The starting design is a 123-residue nanobody that sits against a mostly helical surface of an acyl carrier protein from Actinomycetes.

Target: MSSTYDRLVTLLAEGFGIEPEEVQPETTFADLDLDSLALVELTLAAQEEFGISLGDEDLHATNSMAQTVDVLESKTVAL

Starting design: EVQLVESGGGLVQPGGSLTLSCAASGFTVGDYVSAWYRQAPGKKRELVAGIGRYGSLEYMDSVKGRFTISRDNAKNSVYLQMNSLRAEDTAVYYCATLIDVEVGGRPRNARLWGQGTLVTVSS

Modelled complex:
Amino acid sequence: MSSTYDRLVTLLAEGFGIEPEEVQPETTFADLDLDSLALVELTLAAQEEFGISLGDEDLHATNSMAQTVDVLESKTVAL
Amino acid sequence: EVQLVESGGGLVQPGGSLTLSCAASGFTVGDYVSAWYRQAPGKKRELVAGIGRYGSLEYMDSVKGRFTISRDNAKNSVYLQMNSLRAEDTAVYYCATLIDVEVGGRPRNARLWGQGTLVTVSS
Repeated sequence: MSSTYDRLVTLLAEGFGIEPEEVQPETTFADLDLDSLALVELTLAAQEEFGISLGDEDLHATNSMAQTVDVLESKTVAL
Repeated sequence: EVQLVESGGGLVQPGGSLTLSCAASGFTVGDYVSAWYRQAPGKKRELVAGIGRYGSLEYMDSVKGRFTISRDNAKNSVYLQMNSLRAEDTAVYYCATLIDVEVGGRPRNARLWGQGTLVTVSS
């Protein structure tokens, strides 16, 4: 598992009560029943955890964990 | 030890093509996000193209449709195919990969750079 993926799963577990066993690379935020407010909170947590800037369109309910890892890492590479 | 080595730079005429290669050693390049950057004289280094560990692709606007980033896991290498080259594409091109490291026992990402390869587009 990538460090980015593991850190994302940890954020979901610690901040949103999502057990790591519920999460696989193909799992979407919608599959986890995260609403728009939860995604705002997750976006803020990810900005702090990864030291990056995220916009409104970077994390969407239909994004999988794999797609989200690619987004987070893309922002990190751009720094 | 981990290393990235770029190659394929050279002198080319406007409208021409070059393929840049980035060979990784000491780690599996396909496990990580990789990118090409470039730096022209007197300018800041800028991101040109990126390829995510799960296959997403990103390009700067000025190279869309002309440049293609790709990865070949059998050769542990990342490539940048550059077509329809212009004078403004003249720069030193750098490969970078965001690898996993531990800092104080915690997982973090670190950016590994190659040495750069010069591309000159000139009549």

Numbering is sequential along each chain, not by an antibody scheme. All structures and binding effects here come from computation rather than experiment.

The binder's CDR2 loop gathers around target Asp70, which hydrogen bonds to the loop's backbone from Arg53 to Ser56, while Arg53 forms a salt bridge with target Glu73. Binder Val33 in CDR1, Tyr37 in the framework and Leu98 in CDR3 surround target Val77, and framework Leu47 rests on target Ala78. CDR3 also reaches the target's N-terminal helix.

The first trial changes binder Glu58, which hydrogen bonds to target Ser74, to Asp. According to the prediction, this makes the binder no better or worse at holding the target, and the starting design remains the parent, the base for further substitutions. The shorter Asp only grazes Ser74, suggesting that the bond contributes little.

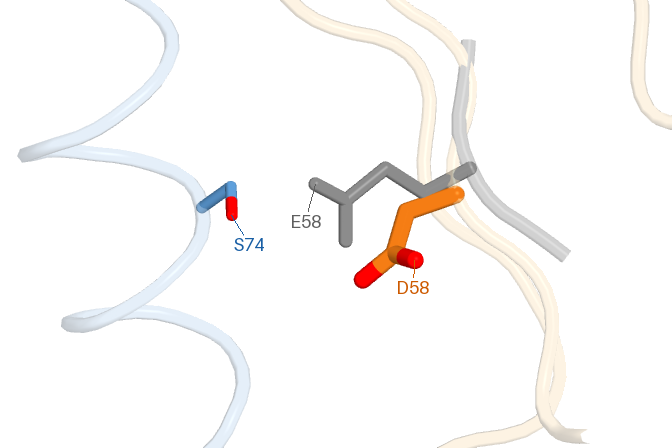
Glu58 to Asp near target Ser74, with the old side chain gray, the new one orange and the target blue. In every panel, a dashed line is a polar contact in that particular model; some don't hold up in repeat predictions, and the text doesn't count them.

Next comes Val33 to Thr, where the valine lies against target Glu73 and Val77. This variant is predicted to bind far better and becomes the parent. Thr33 gives up Val77 but stays against Glu73 and hydrogen bonds to it. Threonine is close to valine in shape, so it probably fits the same space while offering the carboxylate a hydroxyl in place of a methyl group.

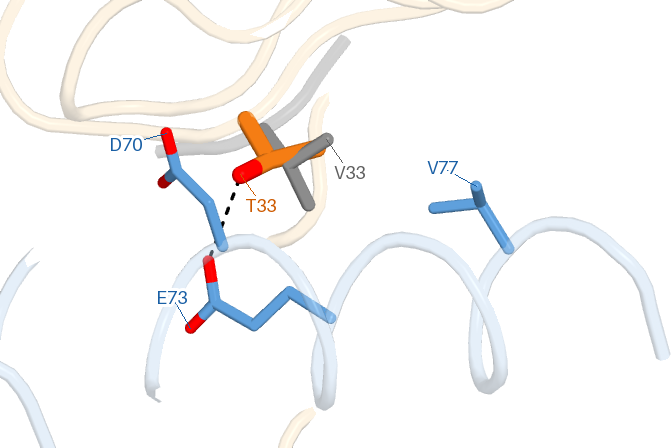
Val33 to Thr, with target Asp70, Glu73 and Val77.

The third trial pairs Arg108 to Lys with Arg111 to Lys in CDR3. Arg108 lies against the like-charged target Arg7, and Arg111 hydrogen bonds to the backbone of target Thr76 and Val77. Relative to the parent, the pair is expected to bind about the same, and it is not kept. Lys108 remains near Arg7, and Lys111 bonds to the target backbone at Val77 and Leu79. Preserving both charges probably leaves the balance of attraction and repulsion intact.

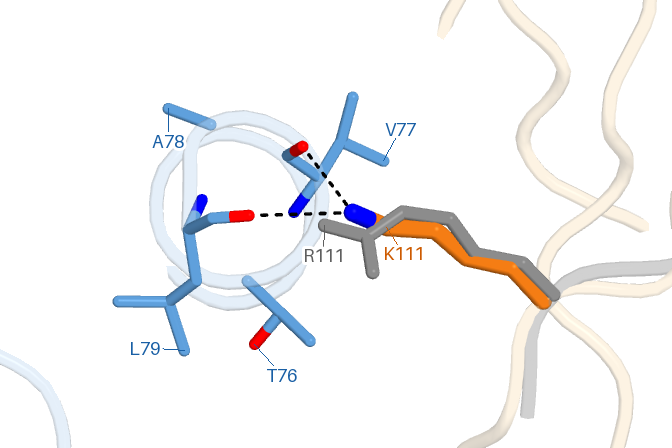
Arg111 to Lys, with target Thr76 through Leu79.

In CDR2, Gly52 to Val comes with Tyr54 to Asp. Gly52 just brushes target Asp70, while Tyr54 covers target Ala66, Val69 and Asp70. The computed result is a large regression, so the parent stays. The variant cannot be placed reliably on the target. Valine may crowd the loop, or aspartate may put a repelling charge beside Asp70 while removing the ring's contact.

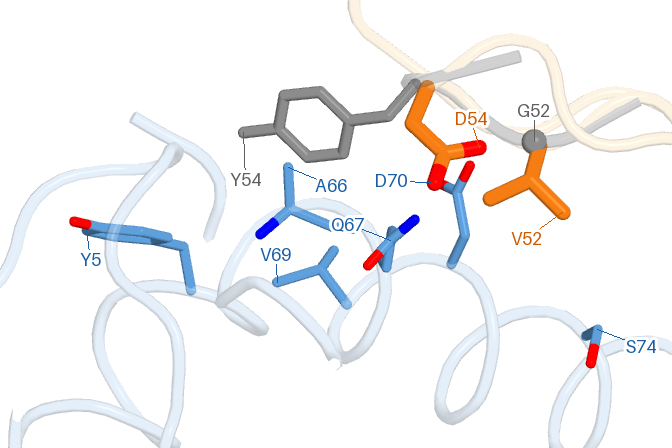
Gly52 to Val and Tyr54 to Asp laid onto the parent's pose, near target Ala66, Val69 and Asp70.

Glu58 to Asp now returns alongside Arg108 to Gly. In this parent, Glu58 only skims target Ser74, and Arg108 still presses against target Arg7. All told, the variant is predicted to bind more strongly, and both substitutions are carried forward. Asp58 has no lasting contact, and the Gly108 backbone hydrogen bonds to target Ser3. Binder Pro107 settles against Arg7, while binder Asn109 loses its bond to Ser3. Relief of charge repulsion is a plausible cause, since Asp58 alone was neutral earlier, but Gly108 is not tested by itself.

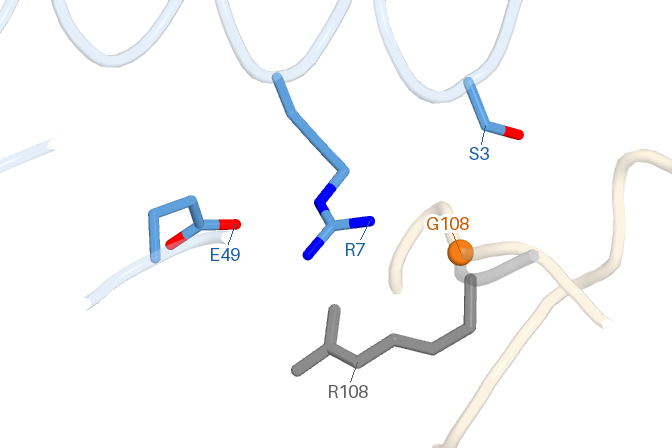
Arg108 to Gly, with target Ser3, Arg7 and Glu49.

The sixth trial combines Ser56 to Asn with Val101 to His. Ser56 bonds to target Asp70 through both backbone and hydroxyl, and Val101 lightly touches target Ser3. The variant is modelled as a worse binder than the parent and is dropped. Asn56 keeps the backbone bond but lacks the side-chain one, and His101 only grazes target Met1. The small hydroxyl may suit Asp70 better than a longer amide, though histidine could share the blame.

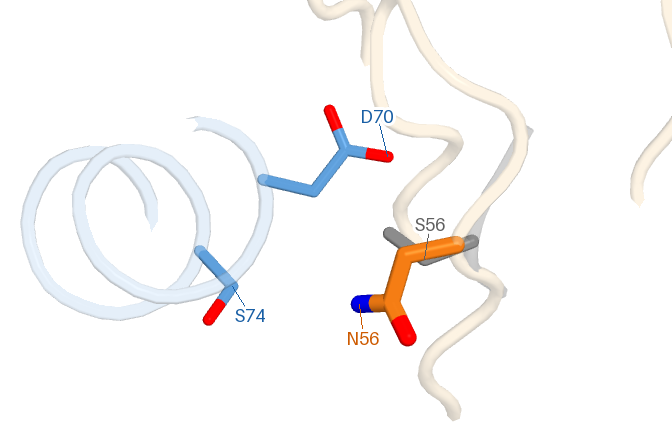
Ser56 to Asn, with target Asp70 and Ser74.

Tyr54 to Gln, made alone, replaces the ring lying over target Ala66, Val69 and Asp70. According to the prediction, it makes the binder far worse at holding the target, and the parent stays. No dependable bound arrangement emerges. A flexible polar side chain probably cannot replace the broad ring on this partly hydrophobic patch.

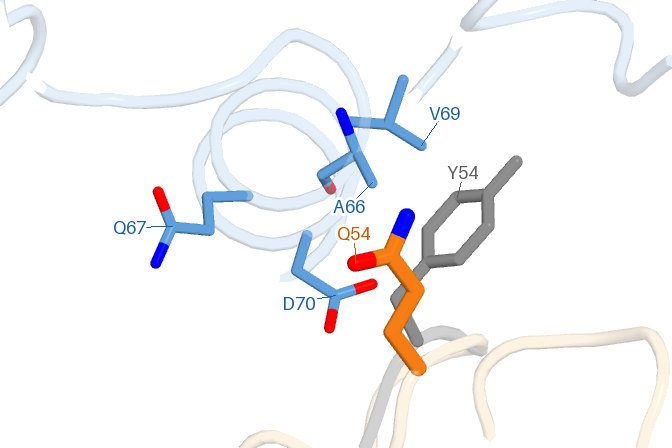
Tyr54 to Gln laid onto the parent's pose, with target Ala66, Gln67, Val69 and Asp70.

Ser56 to Asp and Leu98 to Glu follow. Ser56 hydrogen bonds to target Asp70, and Leu98 nestles among target Glu73, Thr76 and Val77. This variant is predicted to bind far worse and is set aside. Its position on the target is uncertain, but each new carboxylate would face an acidic target residue in the parent's arrangement, making repulsion a likely cause.

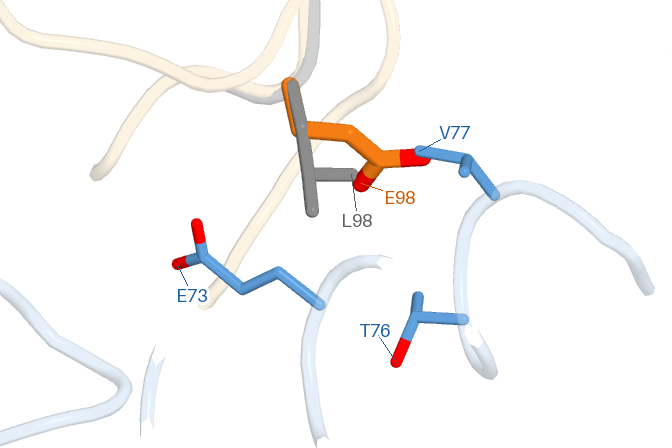
Leu98 to Glu laid onto the parent's pose, with target Glu73, Thr76 and Val77.

The ninth trial joins Tyr54 to Leu with Asp100 to Ala. Tyr54 covers the patch around target Val69, while Asp100 touches target Ser2 and Ser3 and bonds to the latter's backbone. Relative to the parent, the pair is expected to bind far worse, and it is discarded. There is no trustworthy structure to inspect. Leucine may be a poor stand-in for a flat ring, and alanine's side chain cannot accept a hydrogen bond, so either could contribute.

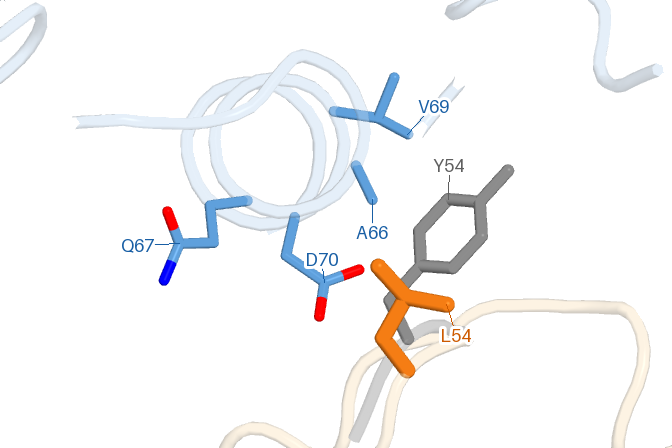
Tyr54 to Leu laid onto the parent's pose, with target Ala66, Gln67, Val69 and Asp70.

Tyr54 to Ile with Leu98 to Asn alters the side chains resting on target Val69 and Val77, respectively. The computed result is a large regression from the parent, which is retained. The variant finds no convincing placement. It plausibly weakens both nonpolar contacts, with a smaller branched group at one and a polar amide at the other.

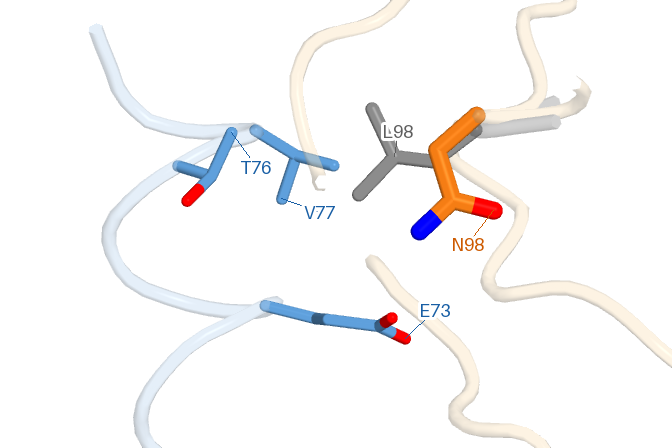
Leu98 to Asn laid onto the parent's pose, with target Glu73, Thr76 and Val77.

Next are Arg53 to Ser and Asn109 to Gln. Arg53 touches target Ser2 and Val69 and forms the salt bridge with Glu73, while Asn109 bonds to target Thr4. All told, predicted binding is about the same, so the parent stays. Ser53 adds a side-chain bond to target Asp70, and Gln109 bonds to both Thr4 and Glu73. Elsewhere, the binder gains contacts with target Met1 and Ser2 and loses some with Ser3. The new interactions may offset the missing salt bridge.

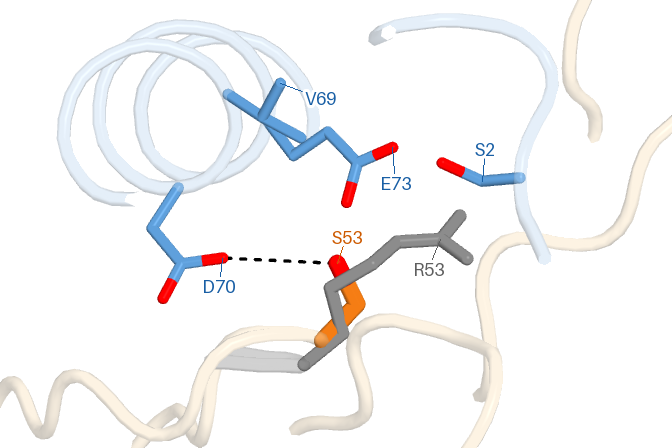
Arg53 to Ser, with target Ser2, Val69, Asp70 and Glu73.

The twelfth trial makes Leu98 to Ile and Arg111 to Phe. Leu98 contacts target Glu73, Thr76 and Val77, and Arg111 bonds to the backbone of Thr76 and Val77. The variant is modelled as a worse binder than the parent and is not kept. Ile98 no longer reaches Thr76, and Phe111 leans on Val77 without hydrogen bonding. Isoleucine's different branching may fit less well, though the bulky phenylalanine could also be responsible.

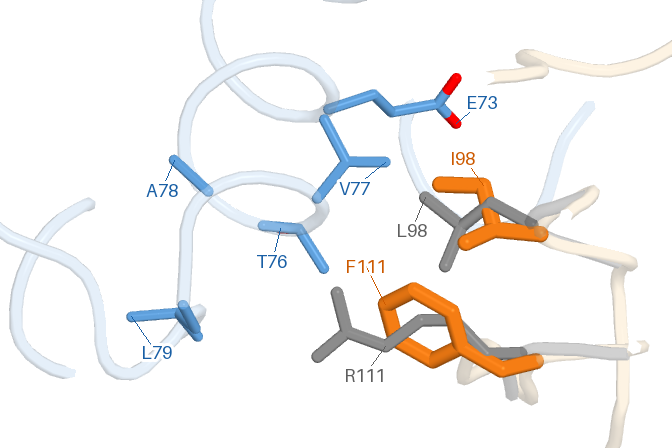
Leu98 to Ile and Arg111 to Phe, near target Glu73, Thr76 and Val77.

Asn109 to Thr and Arg111 to Leu replace, respectively, the side chains bonded to target Thr4 and to the target backbone at Thr76 and Val77. According to the prediction, they make the binder better at holding the target, and the variant becomes the parent. Thr109 only brushes target Ser3, Thr4, Arg7 and Thr76, and Leu111 just reaches Val77. These faint contacts do not explain the gain, but the old hydrogen bonds appear dispensable.

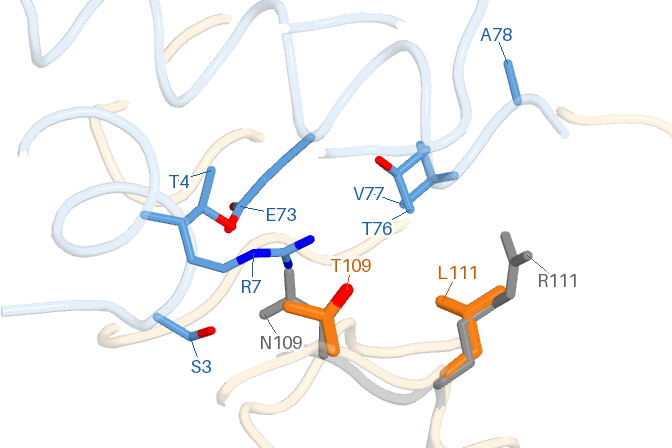
Asn109 to Thr and Arg111 to Leu, near target Ser3, Thr4, Arg7, Thr76 and Val77.

Ser56 to Asn is then paired with Asp58 to Gly. Ser56 still bonds to target Asp70, and Asp58 skims target Ser74. This variant is predicted to bind worse and is dropped. Gly58 makes no stable contact, and Asn56 again lacks the side-chain bond to Asp70. The same loss in two different pairs points toward the serine hydroxyl, without isolating it.

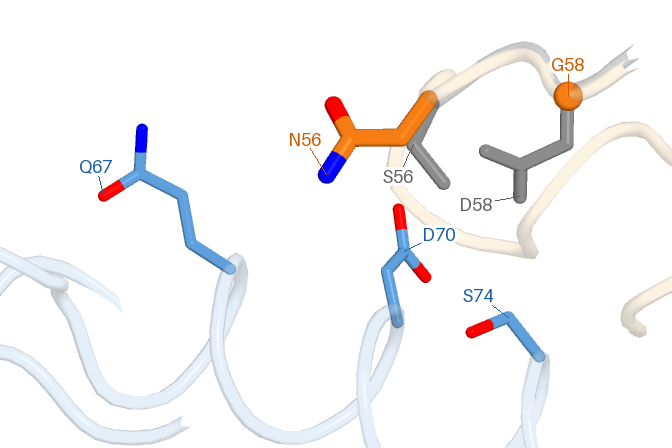
Ser56 to Asn and Asp58 to Gly, with target Gln67, Asp70 and Ser74.

In CDR3, Asp100 to Gln accompanies Pro107 to Trp. Asp100 bonds to the backbone of target Ser3, and Pro107 rests on target Ser3 and Arg7. Relative to the parent, the pair is expected to bind far worse, and it is discarded. Gln100 touches Ser3 without the bond, Trp107 lies against target Met1 and Ser2, and binder Gly108 loses its own bond to Ser3. The larger residues probably disturb the loop's fit at the start of this helix.

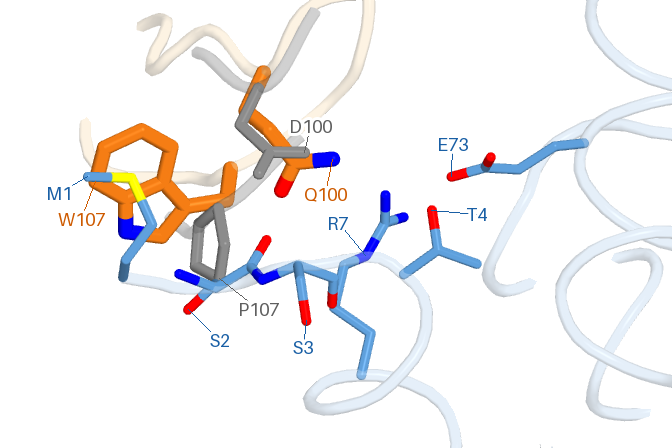
Asp100 to Gln and Pro107 to Trp, near target Met1, Ser2, Ser3 and Arg7.

Leu98 to Lys puts a positive charge where leucine meets target Glu73, Thr76 and Val77. The computed result is a large regression, and the parent stays. Lys98 bonds to the backbone of Glu73 and Thr76 but leaves Val77, and binder Leu47 parts from target Ala78. Despite the nearby acid, the site seems to need a well-fitting nonpolar group, consistent with the Glu, Asn and Ile variants.

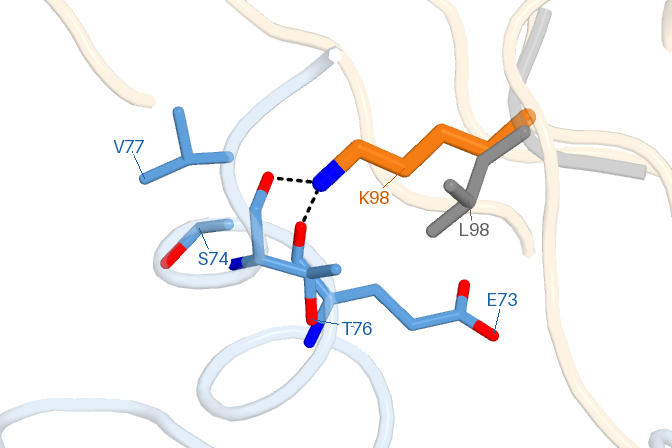
Leu98 to Lys, with target Glu73, Ser74, Thr76 and Val77.

The best design overall comes from the thirteenth trial and carries Val33 to Thr, Glu58 to Asp, Arg108 to Gly, Asn109 to Thr and Arg111 to Leu. It is predicted to bind far better than the start, with a confidently modelled interface.

Final design: EVQLVESGGGLVQPGGSLTLSCAASGFTVGDYTSAWYRQAPGKKRELVAGIGRYGSLDYMDSVKGRFTISRDNAKNSVYLQMNSLRAEDTAVYYCATLIDVEVGGRPGTALLWGQGTLVTVSS

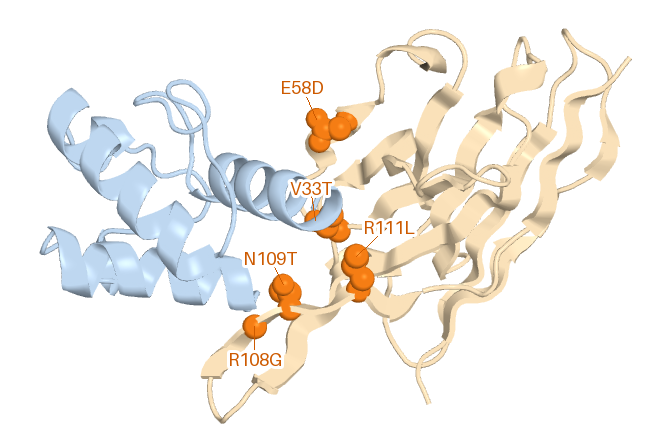
The whole final complex, with the target pale blue, the binder pale orange and the substituted side chains as orange spheres.

Against this target, the predictions favor a binder that offers small hydrogen bond donors to the acidic residues: Thr33 for target Glu73, and the CDR2 backbone, probably helped by Ser56, for target Asp70. They favor aromatic Tyr54 over target Ala66 and Val69, and nonpolar Leu98 against target Thr76 and Val77, with framework Tyr37 and Leu47 alongside. Near target Ser3 and Arg7, they favor the combination of binder Asp100, Pro107 and a small, uncharged residue at 108. Binder positions 53, 58, 109 and 111 appear more tolerant. The changes to avoid are removing the ring at 54, putting polar or charged groups at 98 and, on the evidence of paired substitutions, adding acids beside target Asp70 or bulk beside target Ser3.